# Redesigning a nanobody against a Tox-PAAR-like protein

The target is a bacterial Tox-PAAR-like domain-containing protein.

Target sequence: MFPASTKQAGQCFAFPDVCKTPSPGGPVPIPYPNIGMVMQVQQESTKVKFAGKGAVTKKSKMNRSQGDEAGTAGGVVSNQNMGPVAYKQGSDKVKVEGQPTQHLTAMTGHNGSNANMPAGLQVVPSQVRVLVGL

Starting nanobody, numbered sequentially along the chain: QVQLQESGGGLVQAGGSLRLSCKASGITLRTNPVTWYRQAPGKERELVALITIYDHTKTVDSVKGRFTISRDNVQNTVYLEMNNLKPEDTAVYYCNAFDPDRLPTYWGQGTQVTVSS

Every structure and ranking here comes from a computed prediction, and none from a measurement.

## The CDR2 and CDR3 loops

Q: What does p.Asp55Gly + p.Asp101Arg do? Neither binder aspartate, in CDR2 and CDR3 respectively, has a steady contact with the target.

A: The variant ranks worse than the starting design, which remains the reference, the best design so far. It has no reliable predicted pose. Contacts do not explain this, though loop flexibility or charge may matter.

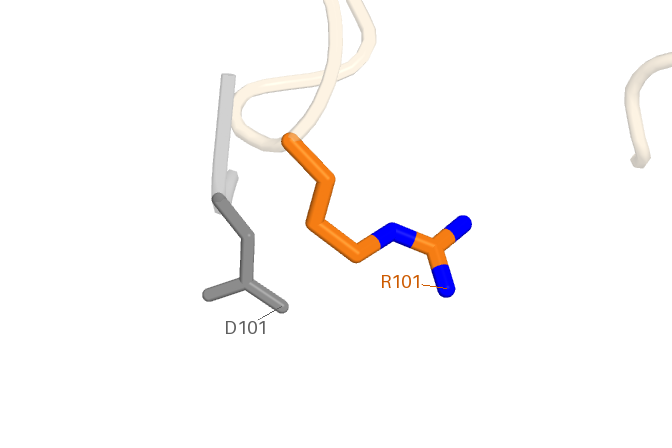
Close-up of p.Asp101Arg, with the old side chain gray and the new one orange; target residues, blue in these views, are too distant to appear here. Here and below, any dashes link polar atoms that lie close in one sampled model; the description keeps to bonds found in a majority of the models.

Q: In CDR3, Leu103 rests against target Ile35. How does p.Leu103Val fare?

A: It ranks worse and is dropped. The model cannot place it with confidence. Valine is shorter and branches at the beta carbon, next to the backbone, which may suit this loop poorly.

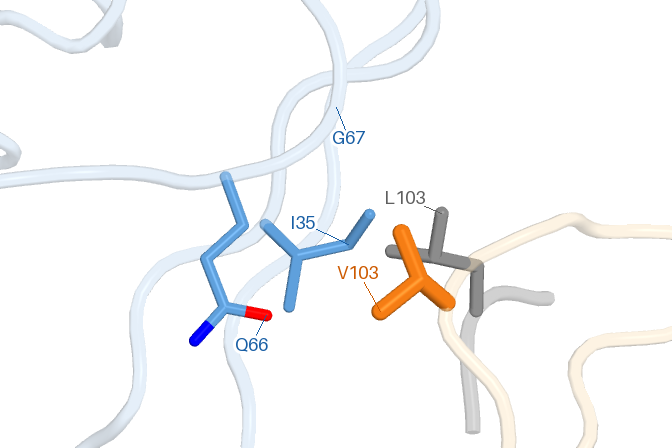
p.Leu103Val beside target Ile35, Gln66 and Gly67.

Q: What about p.Leu50Val + p.Phe98Met? Leu50 in CDR2 touches target Thr105, Leu121 and Val123, while Phe98 in CDR3 meets target Phe13 and Val123.

A: This pair ranks far better and becomes the reference. Val50 keeps only target Leu121, while Met98 lies against target Gln11, Phe13 and Ile35. A flexible chain may fit there more easily than a rigid ring, but either replacement could be responsible.

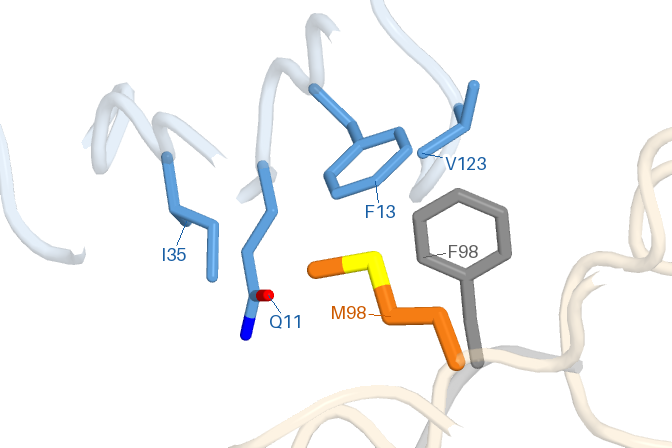
p.Phe98Met among target Gln11, Phe13, Ile35 and Val123.

## Around target residues 121 to 125

Q: The binder's Pro33, in CDR1, sits on target Val123 and Val124, and its Ile53, in CDR2, on target Pro125. What follows from p.Pro33Ser + p.Ile53Val?

A: The ranking is far worse, so the reference stays. No dependable pose emerges. Both replacements remove nonpolar surface facing a hydrophobic stretch, and serine also gives up proline's rigidity; either could hurt.

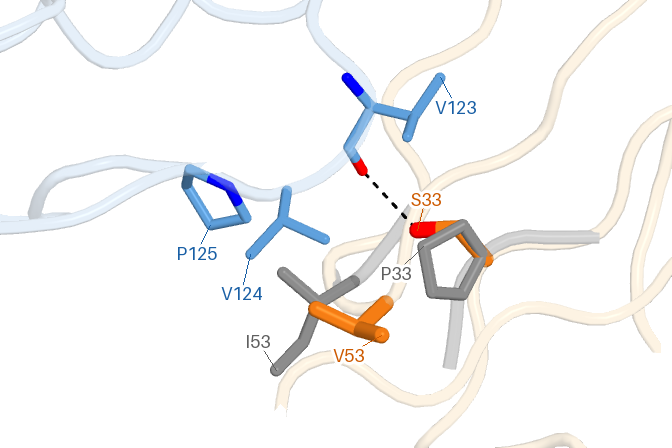
p.Pro33Ser + p.Ile53Val along target Val123, Val124 and Pro125.

Q: How does CDR2 take p.Val50Ile + p.Lys58Tyr? Val50 and Lys58 both touch target Leu121, and Lys58 also reaches target Thr105.

A: The variant ranks far worse and is set aside. Its placement is uncertain. Adding bulk at both positions may crowd the space around target Leu121.

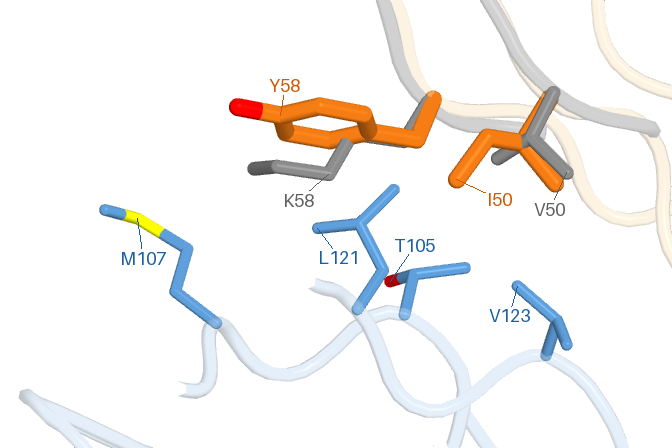
p.Val50Ile + p.Lys58Tyr, overlaid on the earlier design's pose, near target Thr105, Met107, Leu121 and Val123.

Q: And p.Lys58Ile + p.Met98Phe? Lys58 lies on target Thr105 and Leu121, and Met98 on target Gln11, Phe13 and Ile35.

A: Far worse again, leaving the reference unchanged. The complex is not modelled reliably. The returning ring may undo the earlier gain, or isoleucine may be a poor substitute for lysine's long, flexible chain.

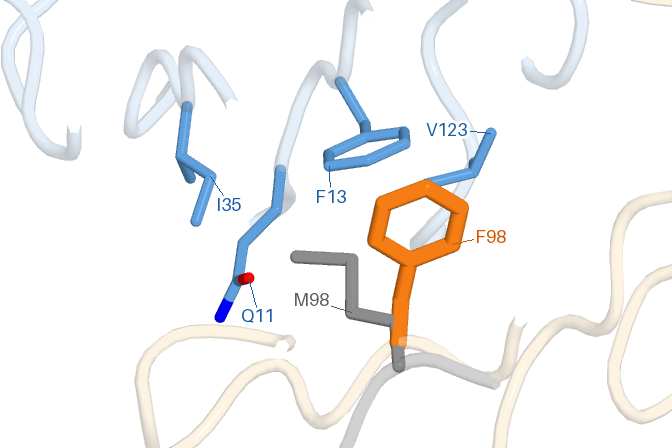
p.Met98Phe, overlaid on the earlier design's pose, with target Gln11, Phe13, Ile35 and Val123.

## Binder positions 33, 57, 98 and 100

Q: What happens with p.Met98Val alone, where methionine touches target Gln11, Phe13 and Ile35?

A: It ranks far worse and is not kept. Val98 contacts target Phe13 and Val123 but loses Gln11 and Ile35. A short, beta-branched side chain probably lacks the reach or shape this spot needs.

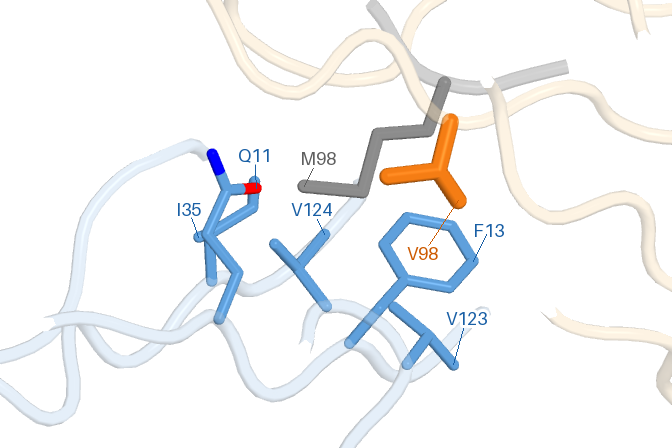
p.Met98Val with target Gln11, Phe13, Ile35, Val123 and Val124.

Q: Where does p.Pro33Ser + p.Thr57Leu land? The binder's Pro33 covers target Val123 and Val124, while Thr57 in CDR2 only grazes target Phe2 and Thr105.

A: The pair ranks far worse, and the reference holds. Its pose is too uncertain to read. Both variants with Ser33 fall sharply, which casts suspicion on losing proline, although that replacement is never tested alone.

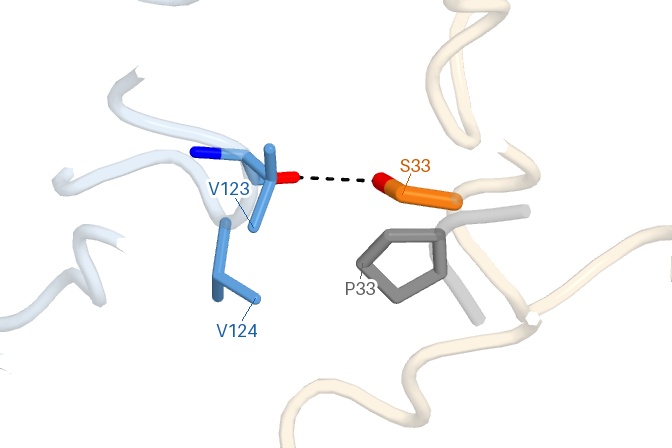
p.Pro33Ser opposite target Val123 and Val124.

Q: What comes of p.Thr57Ile + p.Met98Leu? Thr57 brushes target Phe2 and Thr105, and Met98 leans on target Gln11, Phe13 and Ile35.

A: A better ranking makes this the new reference. Ile57 keeps threonine's faint contacts, and Leu98 only skims target Gln11, Ile35, Val123 and Val124. These contacts do not explain the gain, and neither replacement can claim it alone.

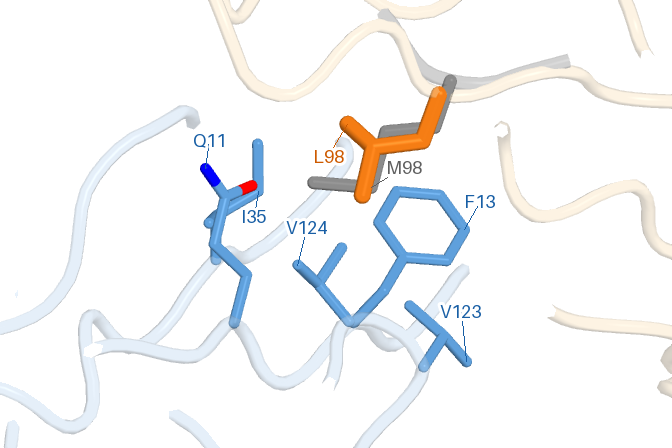
p.Met98Leu amid target Gln11, Phe13, Ile35, Val123 and Val124.

Q: Pro100 in CDR3 hydrogen-bonds through its backbone to target Gln11 and rests on target Val124. What is the effect of p.Pro100Lys?

A: It ranks better and is carried forward. Lys100 preserves both interactions, so no new contact accounts for the improvement. Opening proline's ring may let the loop settle more comfortably, or the added charge may help.

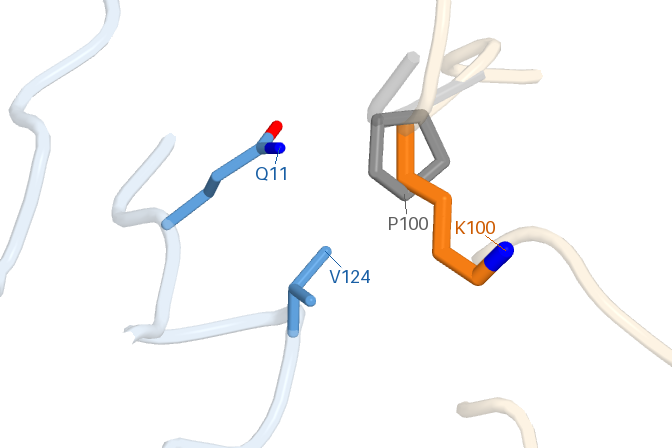
p.Pro100Lys next to target Gln11 and Val124.

## The far end of CDR3

Q: How does p.Leu103Ile + p.Thr105Val compare? Leu103 now lightly touches target Gln11, Ile35 and Gln66, and the binder's Thr105 meets target Phe13.

A: The variant ranks far worse and is discarded. Ile103 engages target Ile35 and Met37, and Val105 touches target Phe13 and Pro33, but the binder's framework Glu44 loses target Pro16. The local gains may come with a less favorable seating overall. As with Val103, beta-branching is a suspect, though losing threonine's hydroxyl could also matter.

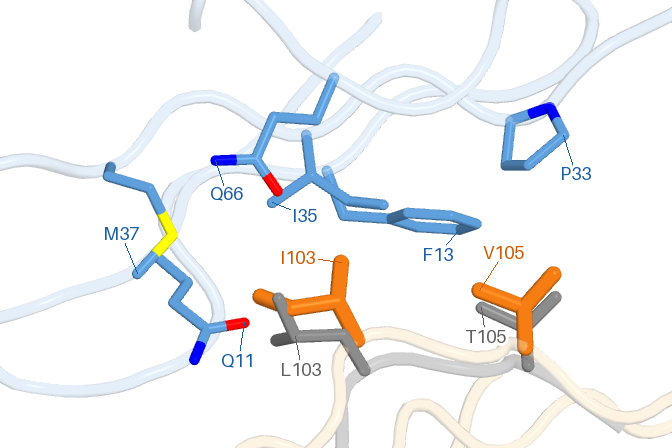
p.Leu103Ile + p.Thr105Val with target Gln11, Phe13, Pro33, Ile35, Met37 and Gln66.

## CDR2 and its neighbors at the interface

Q: In CDR2, Val50 contacts target Leu121, and Tyr54 lies against target Pro125 and Val128. What does p.Val50Leu + p.Tyr54Leu bring?

A: It ranks better and takes over as the reference. Leu50 regains target Val123 as the binder's Thr52 loses it. Leu54 keeps tyrosine's partners and adds target Leu104. Leucine may nestle into this hydrophobic patch better than a broad ring, though the two replacements cannot be separated here.

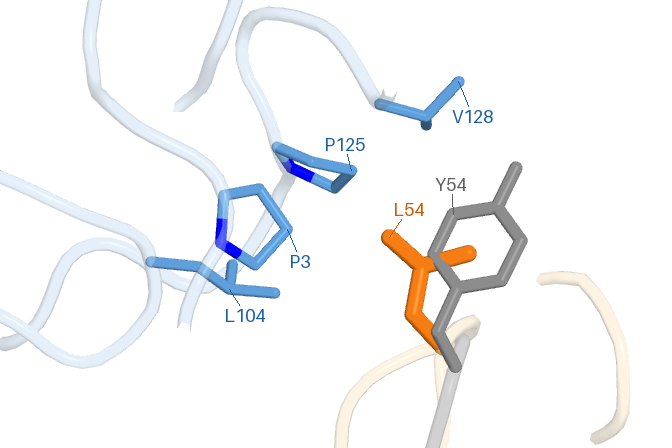
p.Tyr54Leu near target Pro3, Leu104, Pro125 and Val128.

Q: What if two starting residues return, with p.Leu54Tyr + p.Lys100Pro? Leu54 touches target Leu104, Pro125 and Val128, while Lys100 has its backbone bond to target Gln11 and contacts target Val124.

A: The result ranks far worse, so both reversions are dropped. Pro100 keeps lysine's contacts, but Tyr54 loses target Leu104. The binder's Pro33 also loses target Val124 and its Ile53 loses target Pro125, although Leu98 gains target Phe13. This fits the earlier preference for Lys100 and suggests, without proving, that Leu54 helps too.

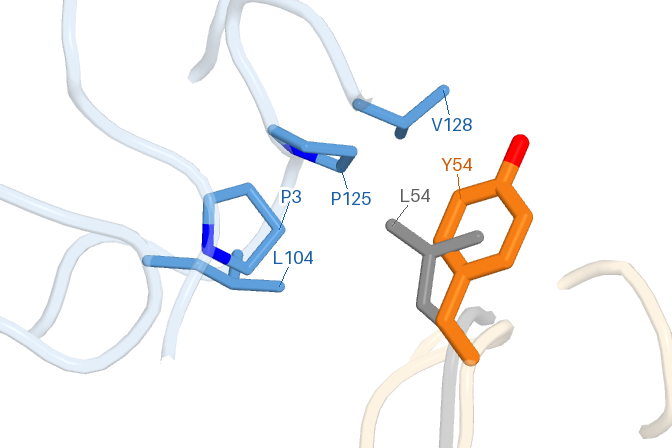
p.Leu54Tyr near target Pro3, Leu104, Pro125 and Val128.

Q: How about p.Ile53Leu + p.Leu103Tyr? Ile53 sits on target Pro125, and Leu103 grazes target Gln11, Ile35, Met37 and Gln66.

A: The ranking is about the same, and the reference stays. Leu53 retains target Pro125, and Tyr103 settles against target Gln11 and Met37. However, Leu54 loses target Leu104 and Pro125, and the binder's His56 loses its hydrogen bond to the backbone of target Met1. Gains in CDR3 may offset losses in CDR2.

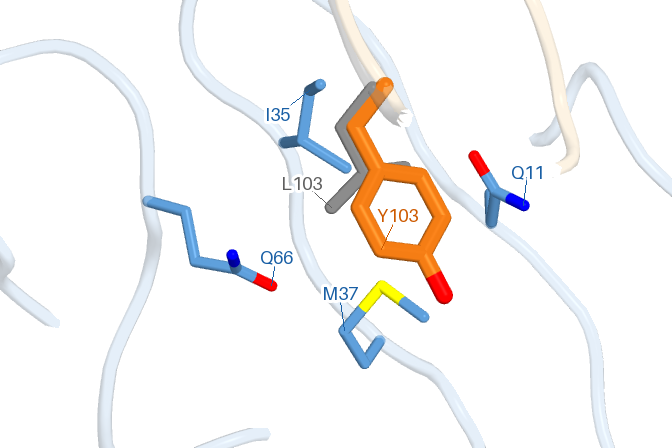
p.Leu103Tyr beside target Gln11, Ile35, Met37 and Gln66.

Q: What does p.Leu50Val + p.His56Arg change? Leu50 touches target Leu121 and Val123. His56, also in CDR2, bonds to the backbone of target Met1 and contacts target Phe2, Pro3 and Leu104.

A: The variant ranks about level with the reference and is not adopted. Arg56 keeps histidine's contacts except for target Pro3. Val50 gives up target Val123, which Thr52 picks up, and Leu54 loses target Leu104 and Pro125. Arginine's ability to supply the same hydrogen bond, with Thr52 covering for the smaller valine, may explain the tie.

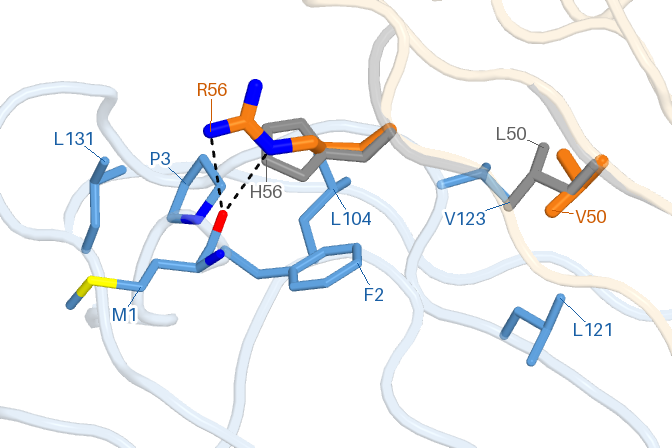
p.Leu50Val + p.His56Arg with target Met1, Phe2, Pro3, Leu104, Leu121 and Val123.

## What this target wants from a binder

The best design carries p.Tyr54Leu + p.Thr57Ile + p.Phe98Leu + p.Pro100Lys, with position 50 back at leucine. It ranks far better than the start, and its interface is predicted with confidence.

Final sequence: QVQLQESGGGLVQAGGSLRLSCKASGITLRTNPVTWYRQAPGKERELVALITILDHIKTVDSVKGRFTISRDNVQNTVYLEMNNLKPEDTAVYYCNALDKDRLPTYWGQGTQVTVSS

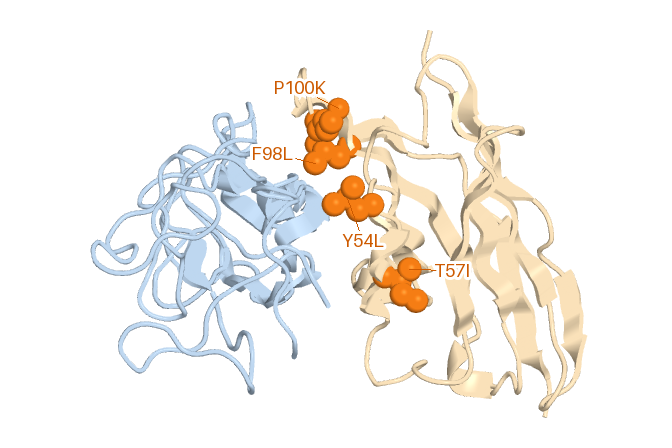
The whole final complex, with the target pale blue, the binder pale orange and side chains that differ from the start as orange spheres.

The predictions favor nonpolar coverage of target residues 121 to 128. The binder supplies Pro33 for target Val123 and Val124, leucine or valine at 50 for target Leu121, isoleucine or leucine at 53 for target Pro125, and Leu54 for target Leu104, Pro125 and Val128. Lys58 adds a long, flexible chain over target Thr105 and Leu121.

Framework contacts, none of them varied, extend the interface: Tyr37, Arg45 and Trp107 gather around target Phe15, Glu44 meets target Pro16, and Leu47 meets target Leu121.

The favored polar features are histidine, or possibly arginine, at binder position 56, bonding to the backbone of target Met1, and lysine rather than proline at 100, with its backbone bonded to target Gln11. Position 98 appears to prefer leucine or methionine, the leucine tested alongside Ile57.

The clearest things to avoid are valine at binder position 98 or 103, each of which ranks worse on its own. Evidence from pairs also argues, less firmly, against Ser33, a return to Tyr54 or Phe98, replacing Lys58 with tyrosine or isoleucine, and Ile103 with Val105. Extra contacts alone do not guarantee stronger predicted binding.